The target is RNA 2',3'-cyclic phosphodiesterase from Pseudoalteromonas luteoviolacea.

Target sequence: MATRRLFFGIGLDEQATSTIQQWLSRSVAHHQPPTLARNWHITLAFLAQVDTPTTDALIEFAEQLKGAPFELQFSQSGYWAHNGIFYLPPAPSDALGSLAAPLRALSEQWQLYTNPYPYSPHITLFRNHKPTPQVRAPMTPFTLTVTKFHLYHSHSSQDGLHYTPIASFGLSA

Starting nanobody, numbered sequentially along the chain: DVQLQESGGGLVQAGGSLRLSCAASGSIFGKLVAGWWRQAPGKEREFVARIIRGRSILLADSVKGRFTISIDSAENTLALQMNRLKPEDTAVYYCFAATLGEYWGQGTQVTVSS

Predicted complex (target, then binder):
Amino acid sequence: MATRRLFFGIGLDEQATSTIQQWLSRSVAHHQPPTLARNWHITLAFLAQVDTPTTDALIEFAEQLKGAPFELQFSQSGYWAHNGIFYLPPAPSDALGSLAAPLRALSEQWQLYTNPYPYSPHITLFRNHKPTPQVRAPMTPFTLTVTKFHLYHSHSSQDGLHYTPIASFGLSA
Amino acid sequence: DVQLQESGGGLVQAGGSLRLSCAASGSIFGKLVAGWWRQAPGKEREFVARIIRGRSILLADSVKGRFTISIDSAENTLALQMNRLKPEDTAVYYCFAATLGEYWGQGTQVTVSS
Repeated sequence: MATRRLFFGIGLDEQATSTIQQWLSRSVAHHQPPTLARNWHITLAFLAQVDTPTTDALIEFAEQLKGAPFELQFSQSGYWAHNGIFYLPPAPSDALGSLAAPLRALSEQWQLYTNPYPYSPHITLFRNHKPTPQVRAPMTPFTLTVTKFHLYHSHSSQDGLHYTPIASFGLSA
Repeated sequence: DVQLQESGGGLVQAGGSLRLSCAASGSIFGKLVAGWWRQAPGKEREFVARIIRGRSILLADSVKGRFTISIDSAENTLALQMNRLKPEDTAVYYCFAATLGEYWGQGTQVTVSS
């Protein structure tokens, strides 16, 4: 059975994307390009390689999830030295955790992918960047309003890496 | 509430076969995820088999080639056909279904004598 590399995630809006791009350009010294801005997102749950019947079940499950829209606040950056990831974490959010938890749990329950680490939401801006990019000035804090989340297909084309939503889910309680 | 009830357990000699069945109080098999887990005395619960939307089957490595999972949609039952049983297969077998919540049966004992 053919499989696709899938994950659940939250996309950024134009204001958040522009704020991050301007900050990286003006205030962050780096020696390699950032990750593609079109791909910036917050992962809710990584699912690995998923076949079509399972994809259909994931969509049906996610359509049944309930939750109101919520906001995420971004004001700081972080760095994981072991893999050279430079990232933006949101301020702690009970709503984000409540959304991610059932999606992460189903991956283990359905024997798809088991993440060995606690949930650590973030936007990845650089990978394999060692030493850390130098932050010369703090980013202007911004708010991301989350009204929907997506099931993304992670694939590569001639234009590089793409995260294509194959289903979208509104948050309206 | 969905209620799950296992049947078909019992005592069998090594090399023998058993067929476990799980009946559901609602029509849930074939929709999302259904399967079997087992727990031997003093051990953690371990995965045996699951089926997603009646089509996507996964079996634990320890039972591949010996066990078969299936759904009978007309009778709304989940089945586990267990062939060439080994003493290591001795456990309580639990029926499992997942939607937004988890549903578990009470378990059925399978004992494989040498």

All structures and binding effects here are computed, not measured, and may be mistaken.

## Mutant 1

Would Leu58→Tyr, in the binder's CDR2, be a gain or a loss for binding?

Prediction: A large loss. Leu58 rests against target Gln111. With the larger tyrosine, the binder has no reliable placement, so contacts cannot explain the drop. The starting design remains the current lead.

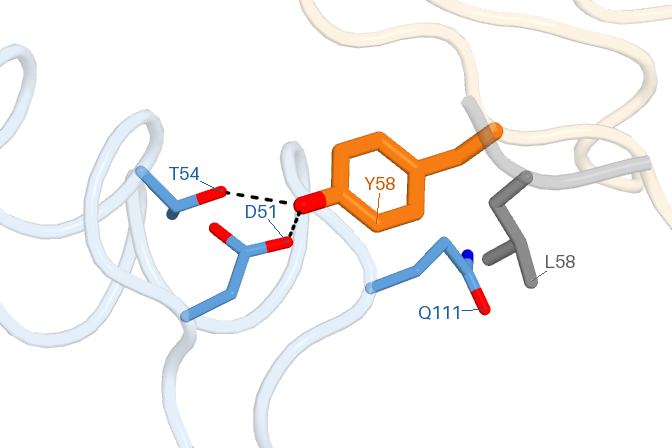
Leu58→Tyr near target Asp51, Thr54 and Gln111, with the old side chain gray, the new one orange and target residues blue. These views use one predicted model apiece and draw its polar contacts as dashes; only those that persist from model to model count as bonds in the text.

## Mutant 2

Does Arg55→Phe, also in CDR2, outperform the current lead?

Prediction: No, it underperforms. Arg55 lies against target Pro53. Aromatic rings often pair well with proline, but this mutant yields no trustworthy pose and is dropped.

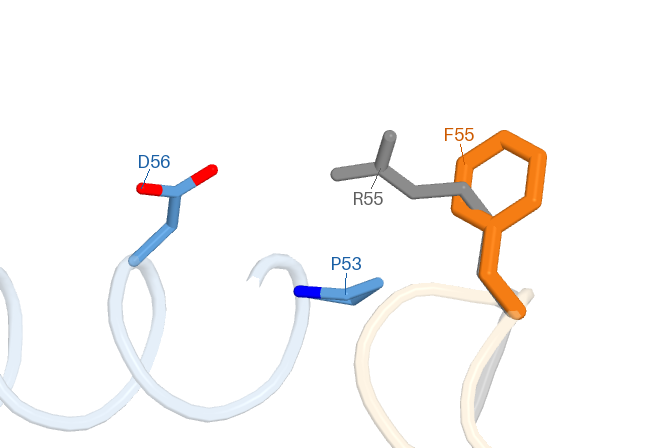
Arg55→Phe with target Pro53 and Asp56.

## Mutant 3

Does Arg55→Gly improve binding?

Prediction: No, it makes binding much worse. Glycine removes the side chain that meets target Pro53, and the pose becomes uncertain. Both replacements so far remove a positive charge near target Asp56, which may matter. Arg55 stays.

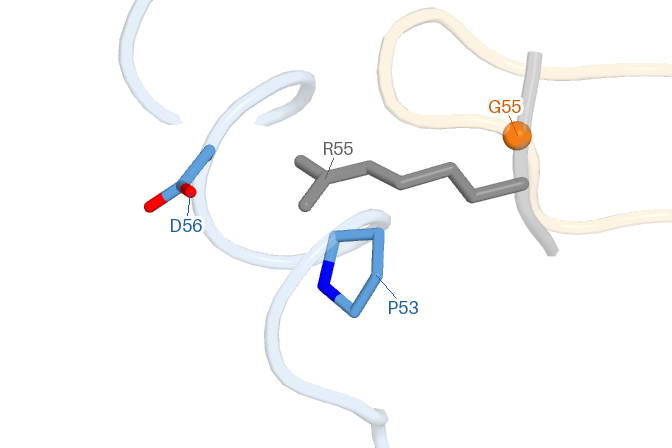
Arg55→Gly with target Pro53 and Asp56.

## Mutant 4

Do Ile52→Val, Arg55→Tyr and Leu58→Met together send binding up, down or leave it flat?

Prediction: Far down. In the current lead, these CDR2 residues touch the target at Thr54 and Trp110, at Pro53, and at Gln111, respectively. The mutant has no dependable pose, and no single replacement can be blamed. None is kept.

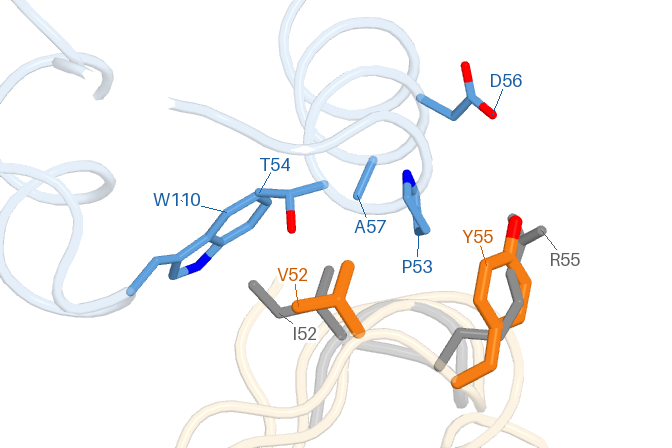
Ile52→Val and Arg55→Tyr with target Pro53, Thr54, Asp56, Ala57 and Trp110.

## Mutant 5

What is the verdict on Thr99→Tyr, Leu100→Pro and Glu102→Leu in CDR3: tighter, looser or the same?

Prediction: Much tighter. Binder position 102 trades a hydrogen bond with target Gln109 for packing against target Phe61, Ala105 and Leu106, a nonpolar patch that should suit leucine. Position 99 goes from grazing target Phe61 to grazing Gln64. Pro100 only brushes those two, where Leu100 sat against both and Leu65.

Elsewhere, binder Leu32 gains target Phe61 and Trp110, and framework Trp37 hydrogen-bonds to the target's Gln109 backbone, while binder Ile52, Arg53 and Arg55 each give up a contact. The three replacements share the credit and form the new current lead.

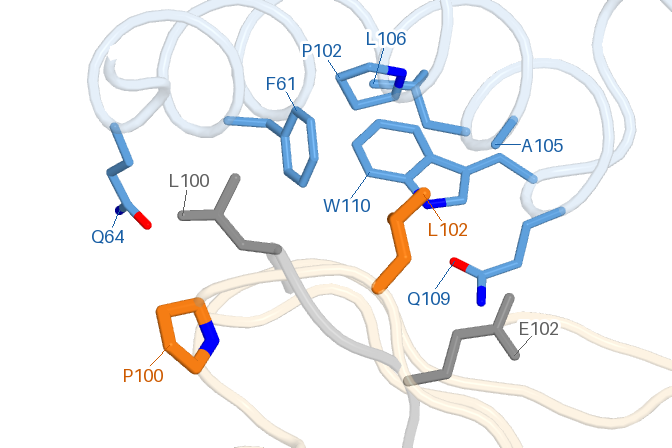
Glu102→Leu and Leu100→Pro with target Phe61, Gln64, Pro102, Ala105, Leu106, Gln109 and Trp110.

## Mutant 6

Would Arg53→Tyr in CDR2 be a gain or a loss?

Prediction: A large loss. Arg53 forms a salt bridge with target Glu60 and hydrogen-bonds to the backbone of target Asp56. Neutral tyrosine cannot supply the charge pairing, a likely reason the mutant finds no convincing pose. Arg53 stays.

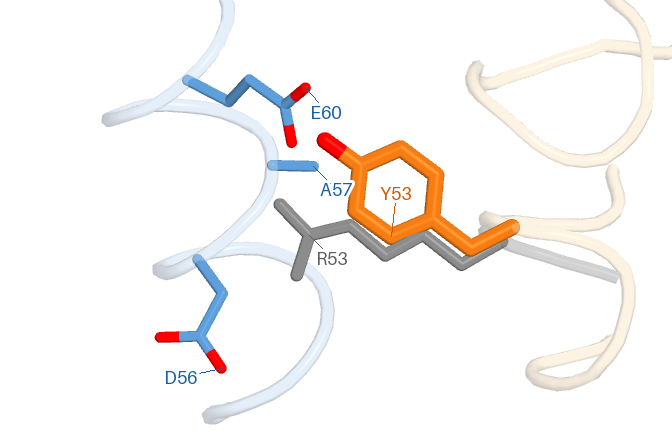
Arg53→Tyr, laid onto the earlier design's pose, with target Asp56, Ala57 and Glu60.

## Mutant 7

Does Gly101→Ser in CDR3 outperform the current lead?

Prediction: No, they perform alike. Both residues merely skim target Phe61, so there seems to be room for a small side chain but little reward. Binder Tyr99 settles against target Gln64 without clear benefit. Gly101 stays.

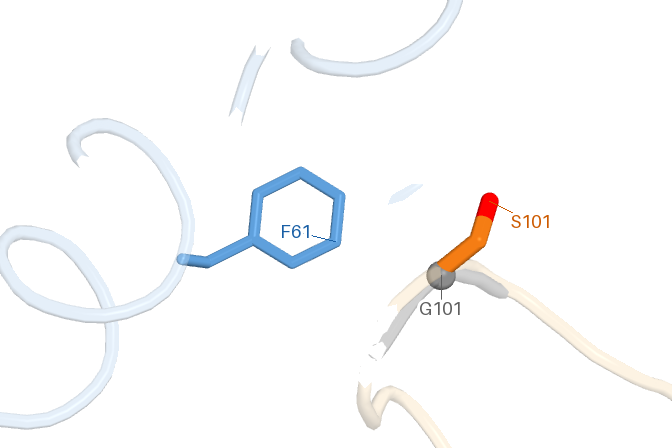
Gly101→Ser with target Phe61.

## Mutant 8

Does Leu102→Gln improve binding?

Prediction: No, it makes binding much worse. Glutamine abandons target Phe61, Ala105 and Leu106 and hydrogen-bonds to target Gln109, as the original glutamate did. The pose shifts: CDR2 recovers its earlier contacts, but binder Leu32 loses target Ala57, Glu60 and Phe61. Nonpolar packing at 102 appears to be worth more than the hydrogen bond, and leucine stays.

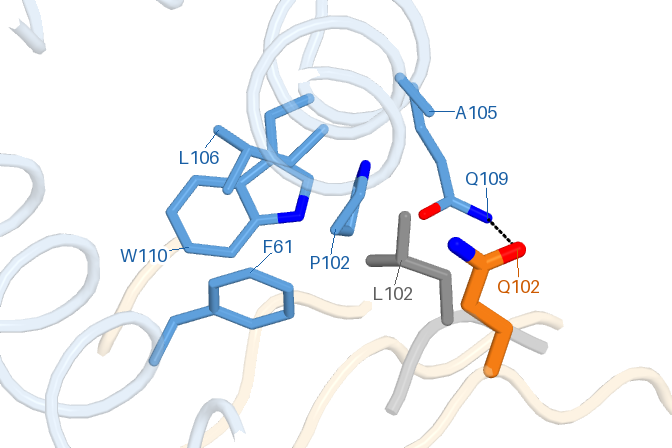
Leu102→Gln with target Phe61, Pro102, Ala105, Leu106, Gln109 and Trp110.

## Mutant 9

Does Pro100→Tyr send binding up, down or leave it flat?

Prediction: Up. Where proline only grazes the target, Tyr100 lies against target Gln64 and hydrogen-bonds to it through its own backbone. Binder Tyr99, Ala98 and Trp37 gain contact with target Gln64, Phe61 and Gln111, respectively, though binder Ile52 loses target Pro53. A broad ring and a backbone freed from proline's constraints may seat CDR3 more closely. This becomes the current lead.

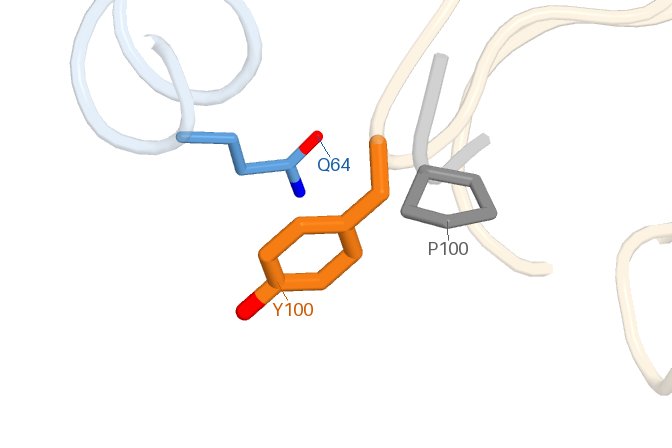
Pro100→Tyr with target Gln64.

## Mutant 10

Is binding tighter, looser or the same with Ser56→Lys in CDR2 plus Phe96→Leu and Tyr99→Lys in CDR3?

Prediction: Much looser. The original residues touch target Pro53, Gln109 and Gln64, respectively. The mutant gives up two aromatic rings, adds two positive charges and has no reliable pose. These effects cannot be separated, and all three replacements are dropped.

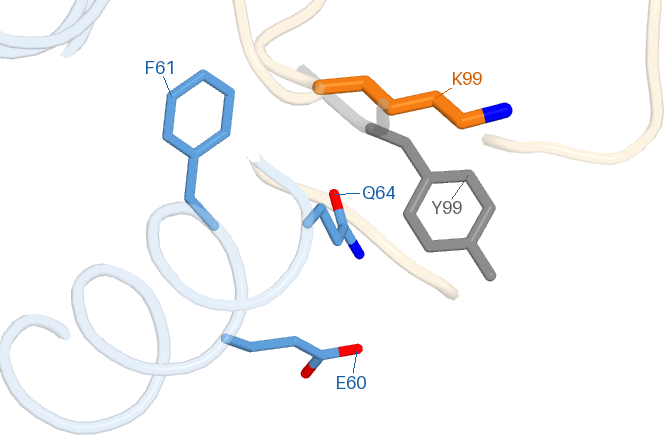
Tyr99→Lys, laid onto the earlier design's pose, with target Glu60, Phe61 and Gln64.

## Mutant 11

Would Leu32→Tyr in CDR1, with Arg53→Pro and Phe96→Tyr, be a gain or a loss?

Prediction: A large loss. Leu32 nestles among target Ala57, Glu60, Phe61 and Trp110, where tyrosine may be too bulky. Proline removes the salt bridge to target Glu60, and position 96 adds a hydroxyl near target Gln109. With no credible pose, the cause stays open. None is kept.

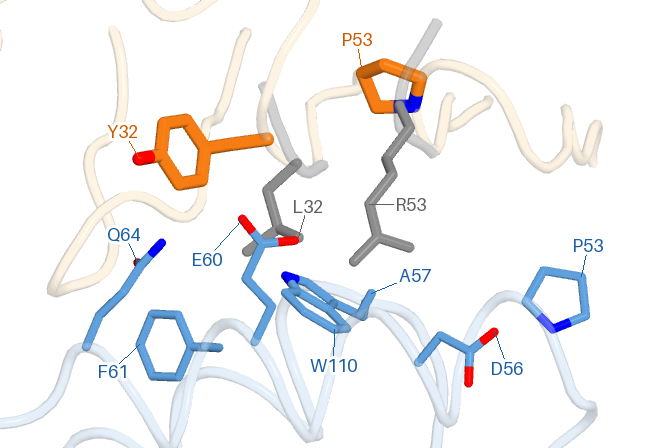
Leu32→Tyr and Arg53→Pro, laid onto the earlier design's pose, with target Pro53, Asp56, Ala57, Glu60, Phe61, Gln64 and Trp110.

## Mutant 12

Does Leu58→Tyr, made on the current lead, outperform it?

Prediction: Yes, it outperforms. Leu58 by now has no lasting target contact. Tyrosine reaches target Asp51, rests against it and hydrogen-bonds to both it and Thr54, while binder Ile52 regains target Pro53. The same replacement fares badly in the starting design, so the remodelled CDR3 may seat the binder in a way that lets tyrosine fit. This becomes the current lead.

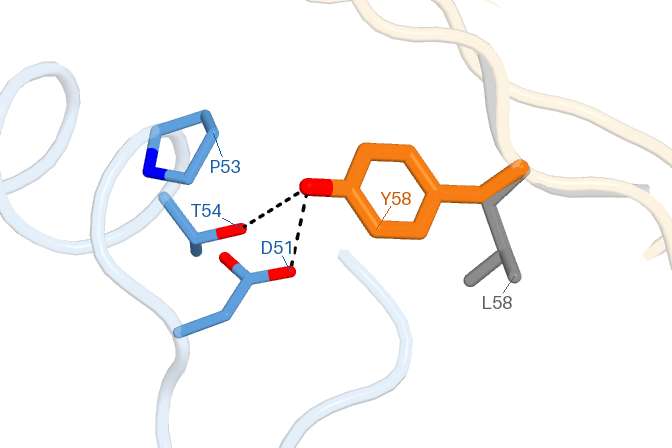
Leu58→Tyr with target Asp51, Pro53 and Thr54.

## Mutant 13

Do Leu32→Ile, Phe96→Ser and Tyr99→Asn together improve binding?

Prediction: No, they make binding much worse. Isoleucine reshapes the side chain lodged beside target Phe61 and Trp110, while small polar residues replace the rings on target Gln109 and Gln64. Lost packing is a plausible cause, but the pose is unresolved and no replacement is isolated. The current lead stands.

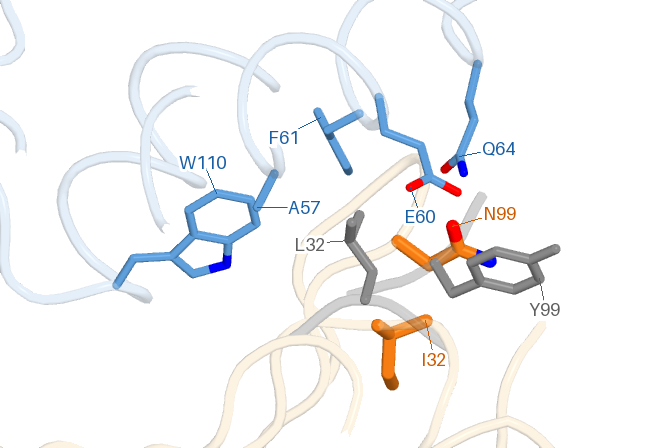
Leu32→Ile and Tyr99→Asn, laid onto the earlier design's pose, with target Ala57, Glu60, Phe61, Gln64 and Trp110.

## Mutant 14

Does Tyr58→Gln send binding up, down or leave it flat?

Prediction: Far down. The hydrogen bonds to target Asp51 and Thr54 vanish, Gln58 holds no steady contact, and the binder adopts a different pose. Glutamine can hydrogen-bond too, so tyrosine's reach and rigid ring probably matter. Tyr58 stays.

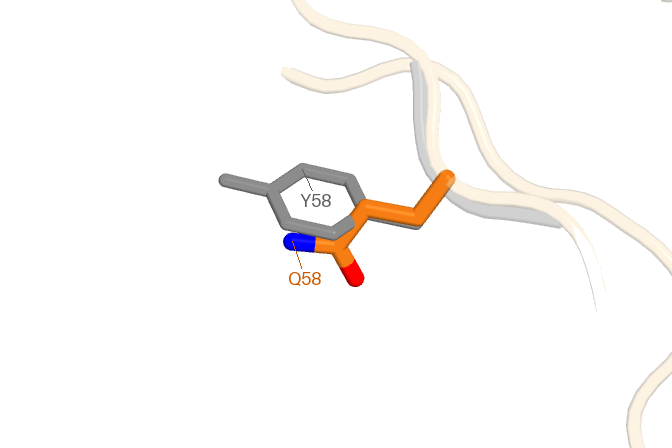
Tyr58→Gln, with the old binder laid onto the new pose and no target residue near enough to draw.

## Mutant 15

What is the verdict on Leu102→Val: tighter, looser or the same?

Prediction: Much looser. Valine keeps target Phe61 and Gln109 but loses Ala105 and Leu106. Being nonpolar is apparently not enough, since the side chain must also span the patch. Leu102 stays.

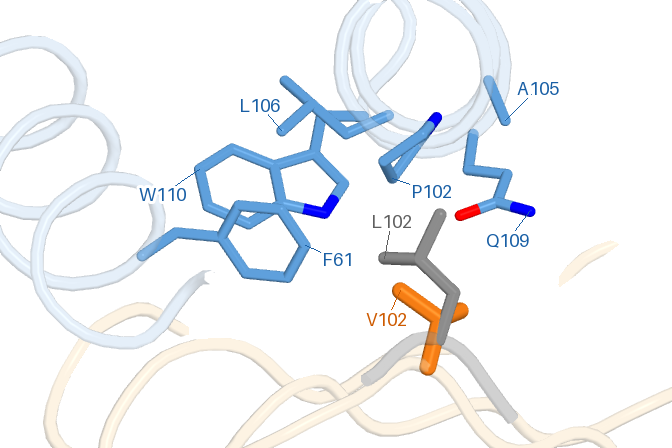
Leu102→Val with target Phe61, Pro102, Ala105, Leu106, Gln109 and Trp110.

## Mutant 16

Would Phe96→Gln be a gain or a loss?

Prediction: A large loss. Phe96 lies against target Gln109, and with glutamine the binder has no dependable placement. The ring may provide packing, or support for CDR3, that a flexible polar side chain cannot. Phe96 stays.

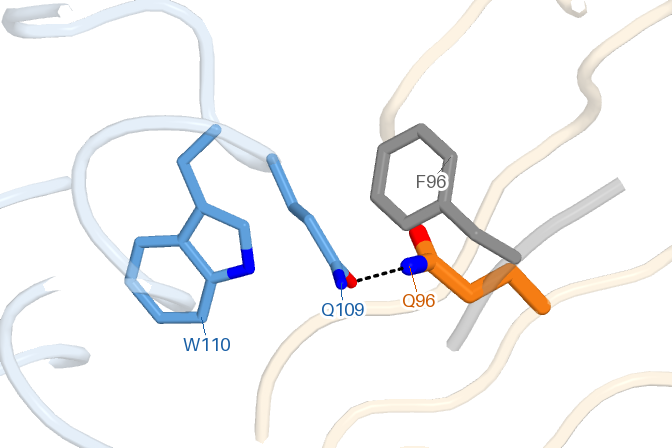
Phe96→Gln with target Gln109 and Trp110.

## Mutant 17

Does Ile52→Val outperform the current lead?

Prediction: No, they perform alike. Isoleucine sits against target Pro53 and Thr54, whereas valine only brushes these and Ala57. Close packing here seems to contribute little. Ile52 stays.

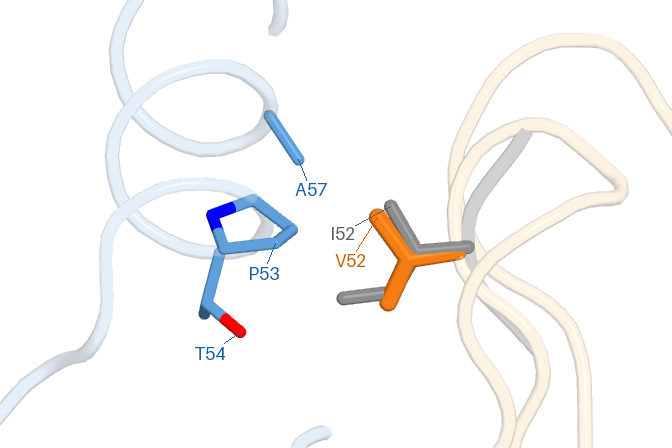
Ile52→Val with target Pro53, Thr54 and Ala57.

## Mutant 18

Do Val33→Tyr in CDR1, Arg50→Gln in CDR2 and Tyr99→Leu in CDR3 improve binding?

Prediction: No, they make binding much worse. Val33 and Arg50 both touch target Trp110, Arg50 hydrogen-bonds to that residue's backbone and to target Gln111, and Tyr99 meets target Gln64. Crowding or lost hydrogen bonds could be responsible, but no reliable pose emerges to tell. None is kept.

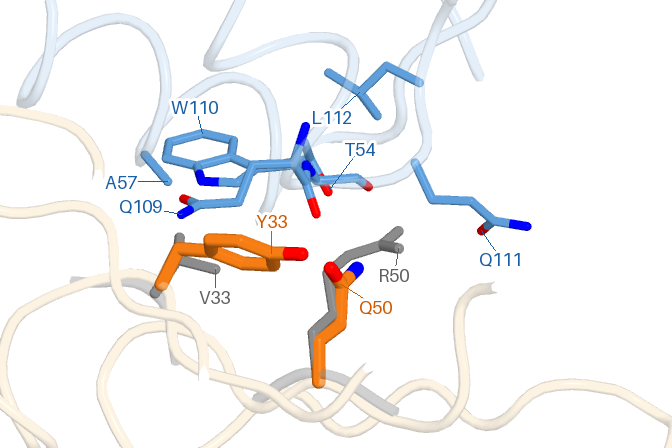
Arg50→Gln and Val33→Tyr, laid onto the earlier design's pose, with target Thr54, Ala57, Gln109, Trp110, Gln111 and Leu112.

## What this target wants

The best design is mutant 12, carrying Leu58→Tyr, Thr99→Tyr, Leu100→Tyr and Glu102→Leu. It has a confidently modelled interface and is predicted to bind far better than the start.

Final sequence: DVQLQESGGGLVQAGGSLRLSCAASGSIFGKLVAGWWRQAPGKEREFVARIIRGRSIYLADSVKGRFTISIDSAENTLALQMNRLKPEDTAVYYCFAAYYGLYWGQGTQVTVSS

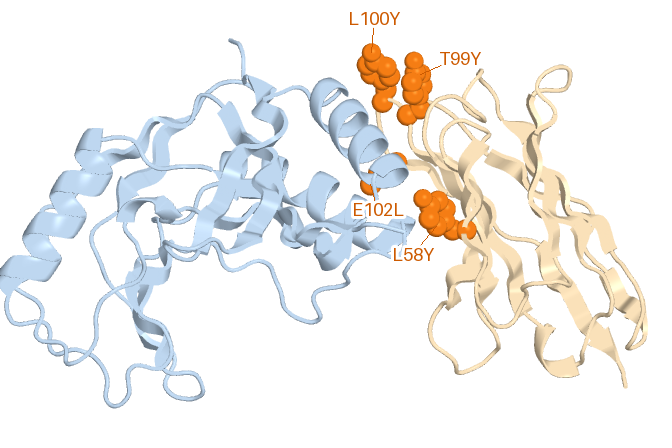
The final complex, with the target pale blue, the binder pale orange and side chains that differ from the start as orange spheres.

The predictions favor a nonpolar core on the target's helices. Binder position 102 does best with leucine, long enough to cover target Phe61, Ala105 and Leu106. Binder Leu32 and Ala98 also meet target Phe61 and, with Val33, Trp110, though their individual roles are untested.

Around that core, the predictions favor binder aromatics against polar target residues: Phe96 on Gln109, Tyr100 on Gln64 beside Tyr99, and, once CDR3 is remodelled, Tyr58 bonding to Asp51 and Thr54. They also favor keeping binder Arg53 paired with target Glu60. Binder Arg50 and Trp37 add hydrogen bonds along the target's Gln109 to Gln111 stretch.

Binder positions 52 and 101 appear to tolerate small changes. The predictions argue against polar or shorter side chains at 102, glutamine at 58 or 96, and giving up Arg53 or, at least in the starting design, Arg55.